Designing a minibinder against a BamE domain protein

The target is a protein containing a BamE domain, named for a bacterial outer membrane protein assembly factor. The site is the edge of a beta strand near the end of the sequence shown, together with the side chains on the sheet beside it.

Target sequence: MIGSMKTLFMAVVMTAMVGCATVGKDFATHNVDQIQIGETTRADIQEMFGEPWRTGIEDGKRTWTYGKYKWSAFGDAETTDLVVRFNQDGTVSSYVYNTTE

The starting minibinder, 79 residues long: GKRYYYIKKLEKVGDNRYEVEFYEYDEDTGRLRWYLKAVAENPKEMIEILKDNGILPKIKELPSEKDYEEFKKFLKELQ

A model of the two together, with the target as the first chain:
Amino acid sequence: MIGSMKTLFMAVVMTAMVGCATVGKDFATHNVDQIQIGETTRADIQEMFGEPWRTGIEDGKRTWTYGKYKWSAFGDAETTDLVVRFNQDGTVSSYVYNTTE
Amino acid sequence: GKRYYYIKKLEKVGDNRYEVEFYEYDEDTGRLRWYLKAVAENPKEMIEILKDNGILPKIKELPSEKDYEEFKKFLKELQ
């Protein structure tokens, strides 16, 4: 009577699910080629791509990250991201665009 | 598996625009794909963004000695 509850609980845990996960959001990747180093501003980037998925500071410069990451237990991982780095005056100093497509 | 980057193209487009494109190699699948482009204002900025994104330690020598030597020269401008 008593031991059955622990056995049932362990069996339920062992049948845990296989699934897919998506992290991040789609963004307008066709606008990446329009980024002009030293001229495109943070406001321009927000207009082109929307709110960044993540923000940070690297080497004293503000960074914005856009990304969509798709993972499936049965399929290939799919990644599309854009990291944009800004000068102190708010213009783009560099970017890295990465995609598995 | 490990991923490696081979320089596909290295270009100075103007005084304030440097571009690098990479092939990405996945050891587990044996595939080469075009997955990464970096654009920067100057060589120092290029090195920093490649380092901060974990790309620099994964760059492998390309069969094309010219492209690799140009990248090495590019790196030395910041040392």

Every structure and binding outcome here is a computational prediction, and none comes from an experiment.

At the start, the binder's third strand lies along the target's edge. Binder residues Y35, K37, V39 and E41 make backbone hydrogen bonds with target residues T99, Y97, Y95 and S93, respectively. The binder's first helix rests on the sheet, near the target's basic K61 and R85 and acidic E58 and D59. A script picks the mutations, all in the binder, and each design is built from and compared with the best so far, the incumbent.

The first design is Y35E/E41S/E48L. Strand residue Y35 rests on target T99, loop residue E41 touches target I37, N87 and S93, and helix residue E48 forms a salt bridge with target R85 while sitting near D59. By the model, the design is about as likely to bind as the start, which stays the incumbent. E35 and S41 keep only their backbone bonds, and L48 hardly reaches the target. Removing the repulsion from target D59 may offset the lost contacts.

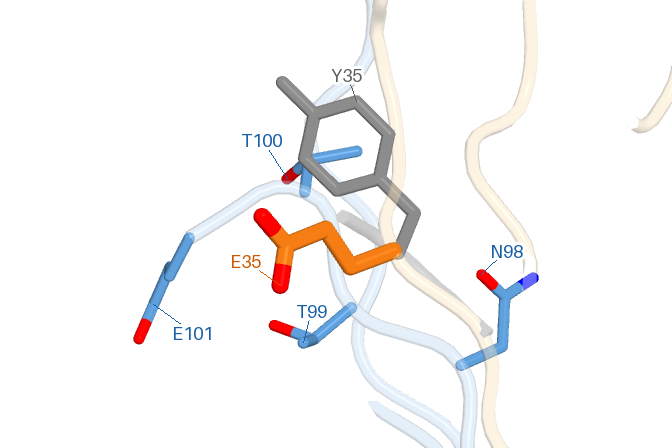
Y35E beside target N98, T99 and T100, with the old side chain gray, the new one orange and target residues blue. Throughout, dashed lines are the polar contacts of just the one model drawn; only those that persist from model to model count as bonds in the text.

Y35N/V39I changes two residues of the pairing strand, Y35 over target T99 and V39 against target I37 and Y95. The model finds this design far less likely to bind. I39 keeps the valine's contacts, but N35 loses both the packing and the backbone bond to target T99. That suggests this end of the strand pairing loosens, although neither mutation is tested alone.

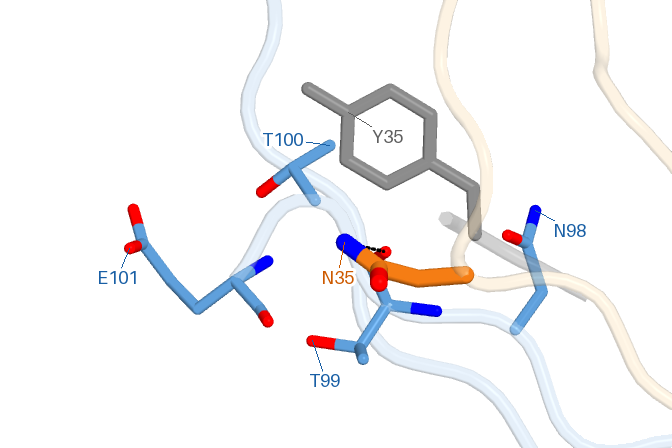
Y35N with target residues N98 through E101.

Y35P/E45G replaces the same tyrosine along with helix residue E45, which forms salt bridges with target K61 and R85 and hydrogen bonds with S93 and S94. Binding becomes far less likely, by the model, and the binder cannot be placed reliably. Either mutation could be responsible: proline lacks the amide hydrogen used in strand pairing, and glycine removes the carboxylate and tends to destabilize helices.

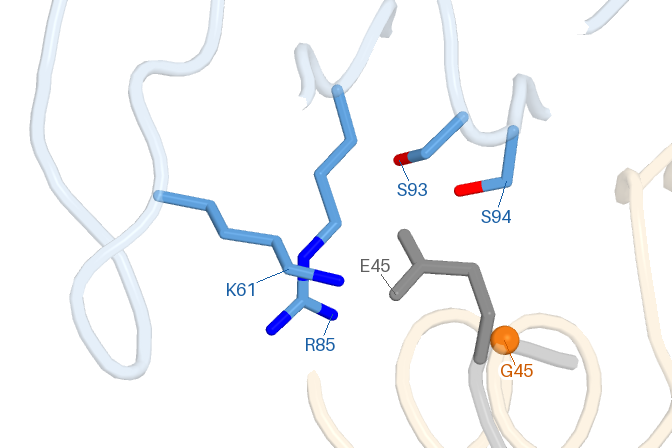
E45G with target K61, R85, S93 and S94.

W34Y/L36Y alters the strand on either side of Y35. W34 only grazes target T99, while L36 lies against target V96 and N98. This design is more likely to bind, by the model, and becomes the incumbent. Y34 rests on target T79 and T100, and Y36 on N98. Binder K37 gains a salt bridge to target D33 and binder N53 reaches target V96, while binder R17 loses a hydrogen bond to the backbone of target I35. The tyrosines may suit this fairly polar surface better, but their contributions cannot be separated.

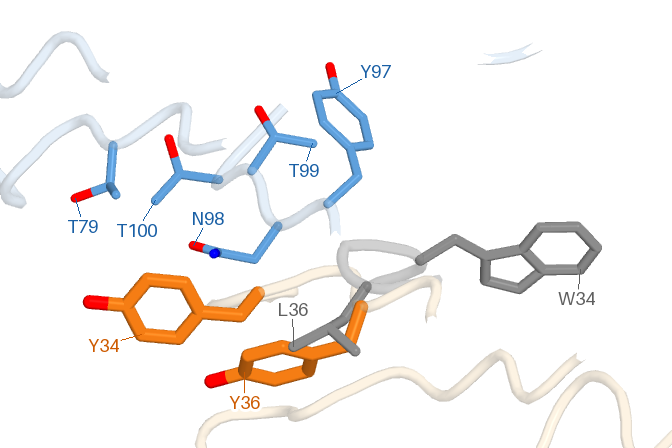
W34Y/L36Y near target T79, N98 and T100, with the old binder laid onto the new pose.

In R17E/E41N, the arginine on the second strand only brushes target I35, I37 and Y95, and the glutamate hydrogen bonds to target N87. The model rates the result less likely to bind. E17 makes no lasting contact, and N41 keeps its packing and backbone bond but loses target N87. Binder I49 also slips off target Y95. The shorter side chain at 41 may be a cost, as may the charge reversal at 17.

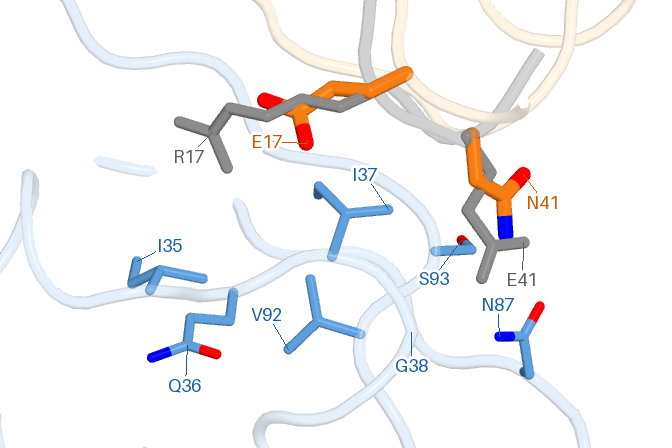
R17E/E41N with target I35, I37, N87 and S93.

F22I/E41N pairs the same loop mutation with a change at F22, a second-strand residue with no regular target contact. Again the design is less likely to bind, by the model. The bond to target N87 and the contact between binder I49 and target Y95 disappear as before, though binder R31 gains a salt bridge to target E101. The repeated losses cast suspicion on N41, but I22, still off the interface, could also disturb the binder's own packing.

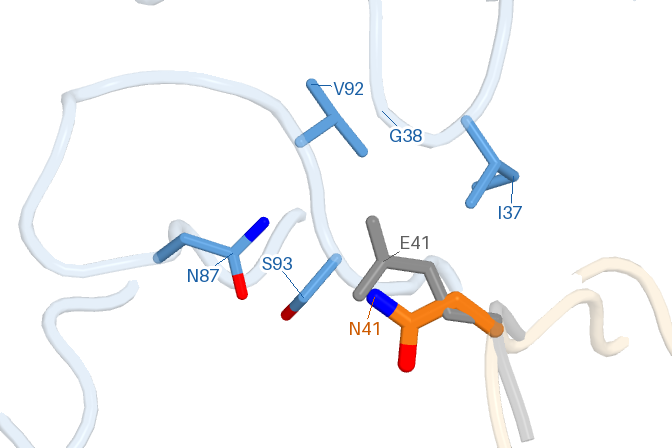
E41N with target I37, N87 and S93.

Next comes L32I/I47L/E48K. Loop residue L32 skims target E101, helix residue I47 makes no lasting contact, and E48 sits between target R85 and the like-charged D59. The model judges this design more likely to bind, and all three mutations carry forward. K48 forms salt bridges with target E58 and D59, at the price of lying against the positive R85. Since I32 and L47 stay clear of the target, a better charge match at 48 is the most plausible explanation, though it is not isolated.

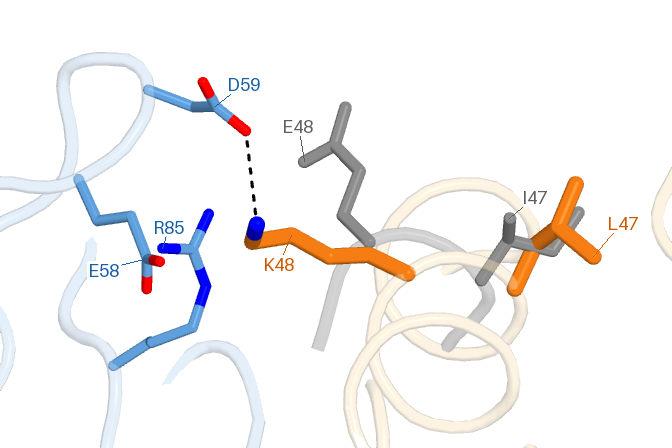
I47L/E48K with target E58, D59 and R85.

R17E/Y25I/R33P changes two second-strand residues that have no firm target contact in the incumbent, plus R33, which lightly touches target T99 and T100. Binding is less likely, by the model. E17 now meets target I37 and P33 remains peripheral, while binder Y34 loses target T100 and binder Y36 shifts from target N98 to V96. Proline may distort the start of the pairing strand, but the other mutations could contribute.

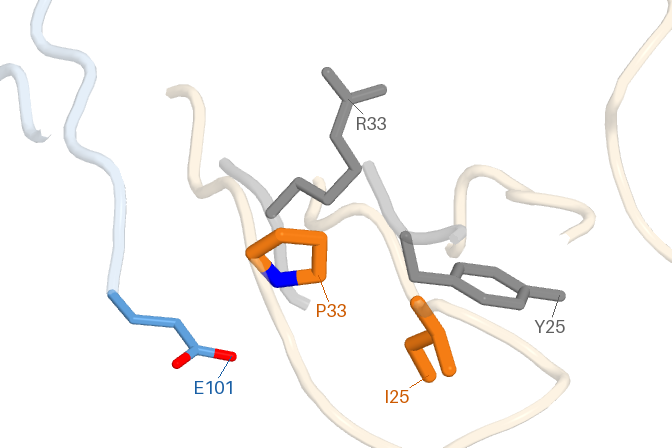
Y25I/R33P with target E101.

V39E/D52S replaces the valine lying on target I37 and Y95 and a helix aspartate close to the like-charged target E58. The design comes out less likely to bind in the model. E39 keeps the valine's contacts and even adds a hydrogen bond to target Y95, while S52 loses touch with the target. The cost of placing a charge against a hydrophobic patch probably outweighs the new bond and any relief from repulsion.

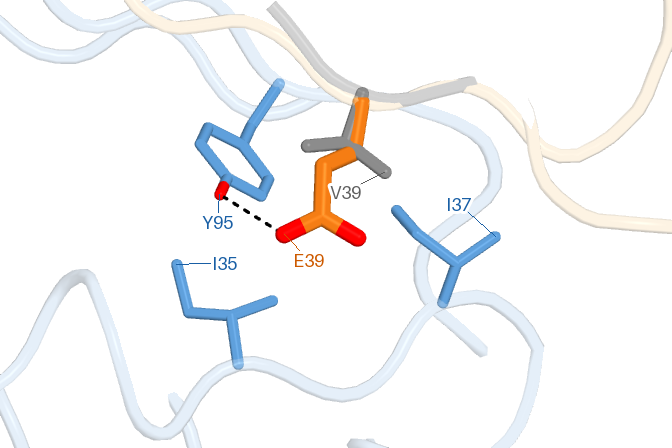
V39E with target I35, I37 and Y95.

V39F/E41K/E45P changes V39 on that same patch, E41 at target N87 and S93, and E45 at target K61, R85 and S94. By the model, this combination is far less likely to bind. No dependable pose emerges, so only general chemistry is available: phenylalanine may be too bulky, lysine reverses a charge, and proline both removes a salt bridge and strains a helix.

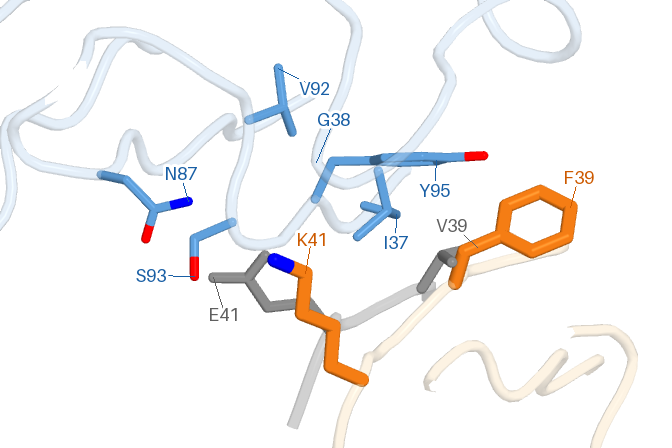
V39F/E41K laid onto the earlier design's pose, near target I37, N87, S93 and Y95.

V39L/E45H/I49H revisits V39 and E45 and adds I49, the helix residue that rests on target V96. The model makes binding far less likely and settles on no clear arrangement of the two proteins. Histidine cannot replace the negative charge facing target R85, and it is a more polar partner than isoleucine for target V96. The helix may therefore lose two footholds at once, with the leucine's part unknown.

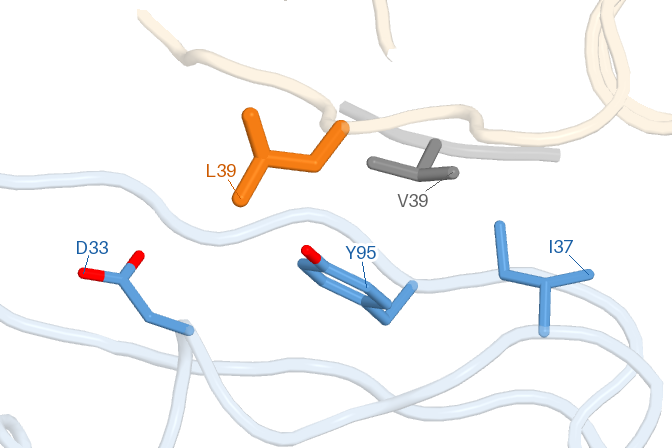
V39L with target D33, I37 and Y95.

Y36I/A40W stays within the pairing strand, where Y36 lies on target N98 and the small A40 just reaches target I37, S93 and S94. This design is far less likely to bind, by the model, and its position on the target is uncertain. A tryptophan may simply not fit so close to the paired backbones, although losing the tyrosine could matter too.

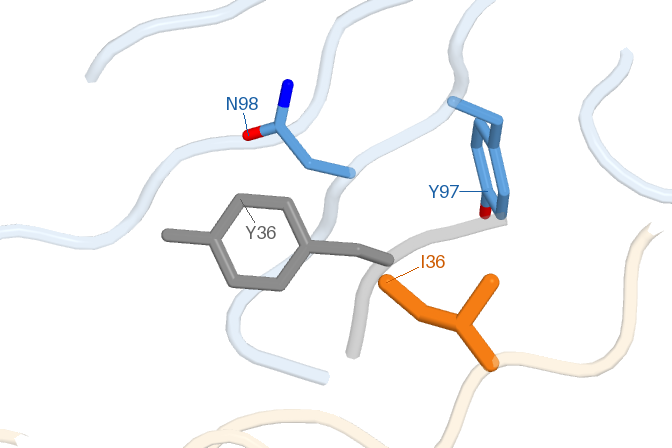
Y36I laid onto the earlier design's pose, beside target Y97 and N98.

A40P/E45D replaces that lightly contacting alanine and shortens the glutamate that pairs with target R85. The modelled likelihood of binding falls sharply. P40 only brushes target S94, and D45 scarcely reaches R85. Binder E41 gives up target I37, N87 and its backbone bond with S93, turning to target K61 instead. This end of the interface seems to rearrange, perhaps because proline bends the strand while aspartate falls short of its partners.

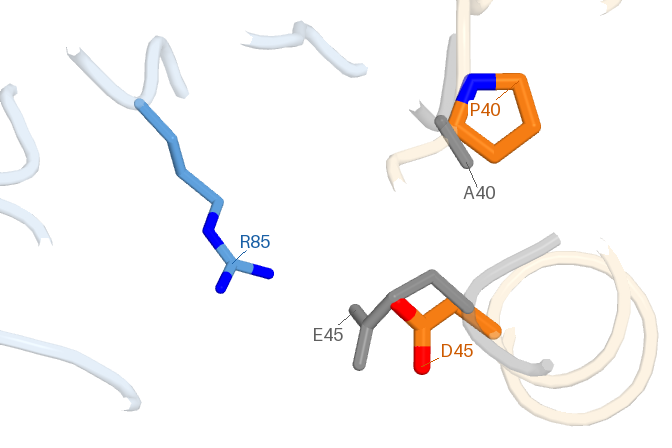
A40P/E45D near target R85, with the old binder laid onto the new pose.

D15E/R17E alters a loop residue and a second-strand residue, neither in sustained contact with the target. The model considers the design less likely to bind. Neither glutamate engages the target, and the contacts do not explain the result. Still, every design containing R17E has fallen behind its incumbent, which hints that the arginine matters to the binder's fold or overall charge.

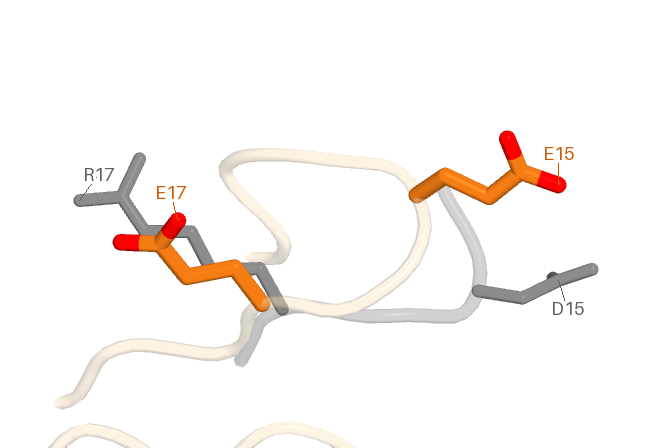
D15E/R17E, with no target residue close enough to be drawn.

V39P/A40P changes neighbors in the pairing strand: V39, whose backbone bonds to target Y95, and A40, which sits loosely by target S93 and S94. Binding is far less likely, by the model, with no trustworthy pose. Consecutive prolines remove backbone hydrogen bond donors and restrict the chain's shape, which probably prevents the strands from pairing.

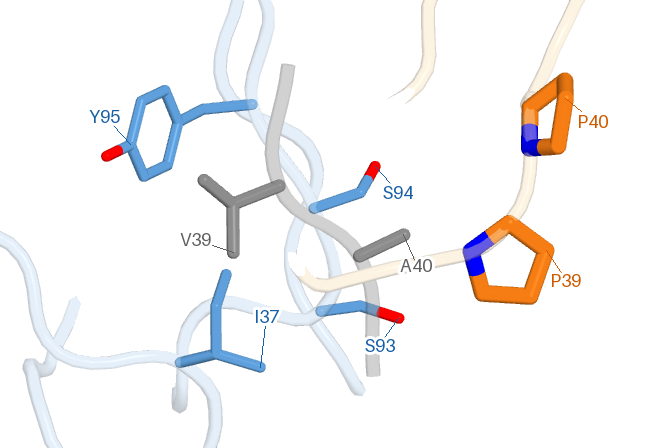
V39P/A40P laid onto the earlier design's pose, with target I37, S93, S94 and Y95.

In Y34T/E41S, the tyrosine rests on target T100, and the glutamate touches target I37 and hydrogen bonds to N87 and S93. The design is more likely to bind, by the model, and takes over as the incumbent. T34 makes only glancing contacts, while S41 keeps the backbone pairing and bonds to both the backbone and side chain of target S93. Binder E45 regains its salt bridge to target K61 and its hydrogen bond to S93, though binder K48 loses its bridges to target E58 and D59. Serine may let the loop and helix settle more closely. However, E41S also appeared in the first design without a net gain, so it cannot take sole credit.

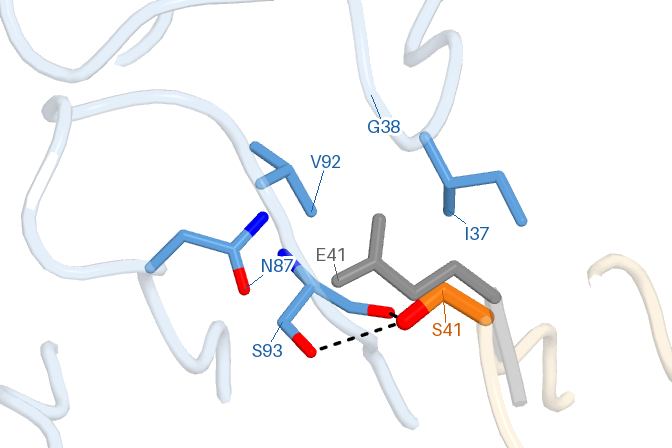
E41S with target I37, N87, V92 and S93.

Y35K/K37Q replaces the tyrosine now lying across target Y97 and T99 and the lysine that pairs with target D33. The model finds the design far less likely to bind. Both positions keep their backbone bonds, but the aromatic packing and the salt bridge vanish, and binder E45 loses its hold on target R85. Backbone pairing alone appears insufficient without suitable side chains.

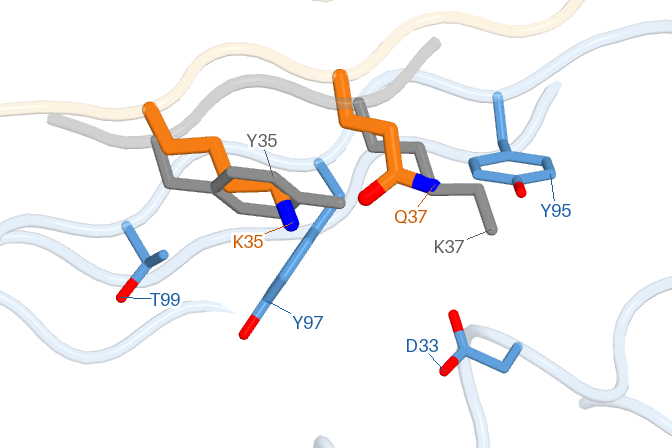
Y35K/K37Q with target D33, Y95, Y97 and T99.

Y35A/V39M/E45D changes Y35 over target Y97 and T99, V39 on target I37 and Y95, and E45 between target K61 and R85. By the model, the design is far less likely to bind, and no reliable complex forms. Alanine removes the ring, methionine is longer and more flexible than valine, and aspartate has less reach than glutamate, so the strand and helix may weaken together.

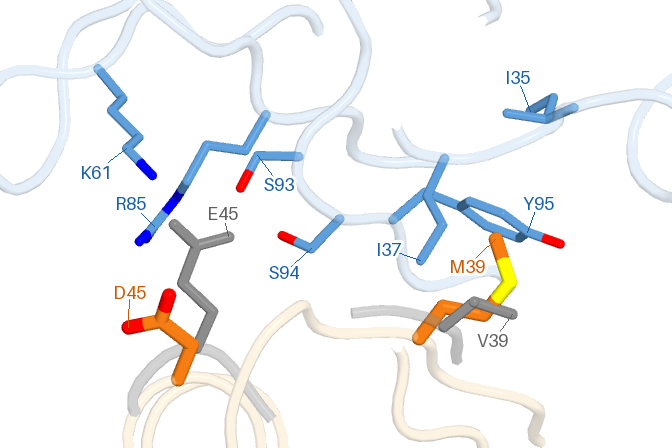
V39M/E45D laid onto the earlier design's pose, with target I37, K61, R85 and Y95.

The best design overall is the one produced by Y34T/E41S. It differs from the start by L32I/W34T/L36Y/E41S/I47L/E48K, has a confidently predicted interface, and is far more likely to bind than the start, by the model.

Its sequence: GKRYYYIKKLEKVGDNRYEVEFYEYDEDTGRIRTYYKAVASNPKEMLKILKDNGILPKIKELPSEKDYEEFKKFLKELQ

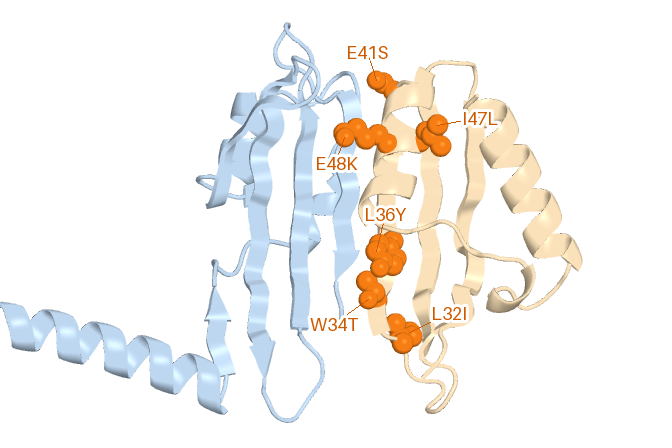
The final complex, with the target pale blue, the binder pale orange and side chains that differ from the start shown as orange spheres.

The predictions favor a binder that pairs a strand with the target's edge from S93 to T99 and supports that pairing with matching side chains. On the binder, that means tyrosine at 35 over target Y97 and T99, tyrosine at 36 on target N98, lysine at 37 for target D33, and a compact, hydrophobic valine at 39 against target I37 and Y95. Small residues complete the edge, with alanine at 38 and 40 and a hydrogen-bonding serine at 41 beside target S93. On the helix, the favored design has glutamate at 45, long enough to reach target K61, R85, S93 and S94, and a hydrophobic residue at 49 over target V96. It also has lysine at 48 near the target's acidic pair, although those salt bridges do not persist.

The predictions disfavor designs with proline in the pairing strand, bulk at 40, a charged or larger residue at 39, asparagine at 41, glutamate at 17, or any of the replacements tried for E45. Because the mutations always came in groups, each of these preferences is an inference from the combinations tried.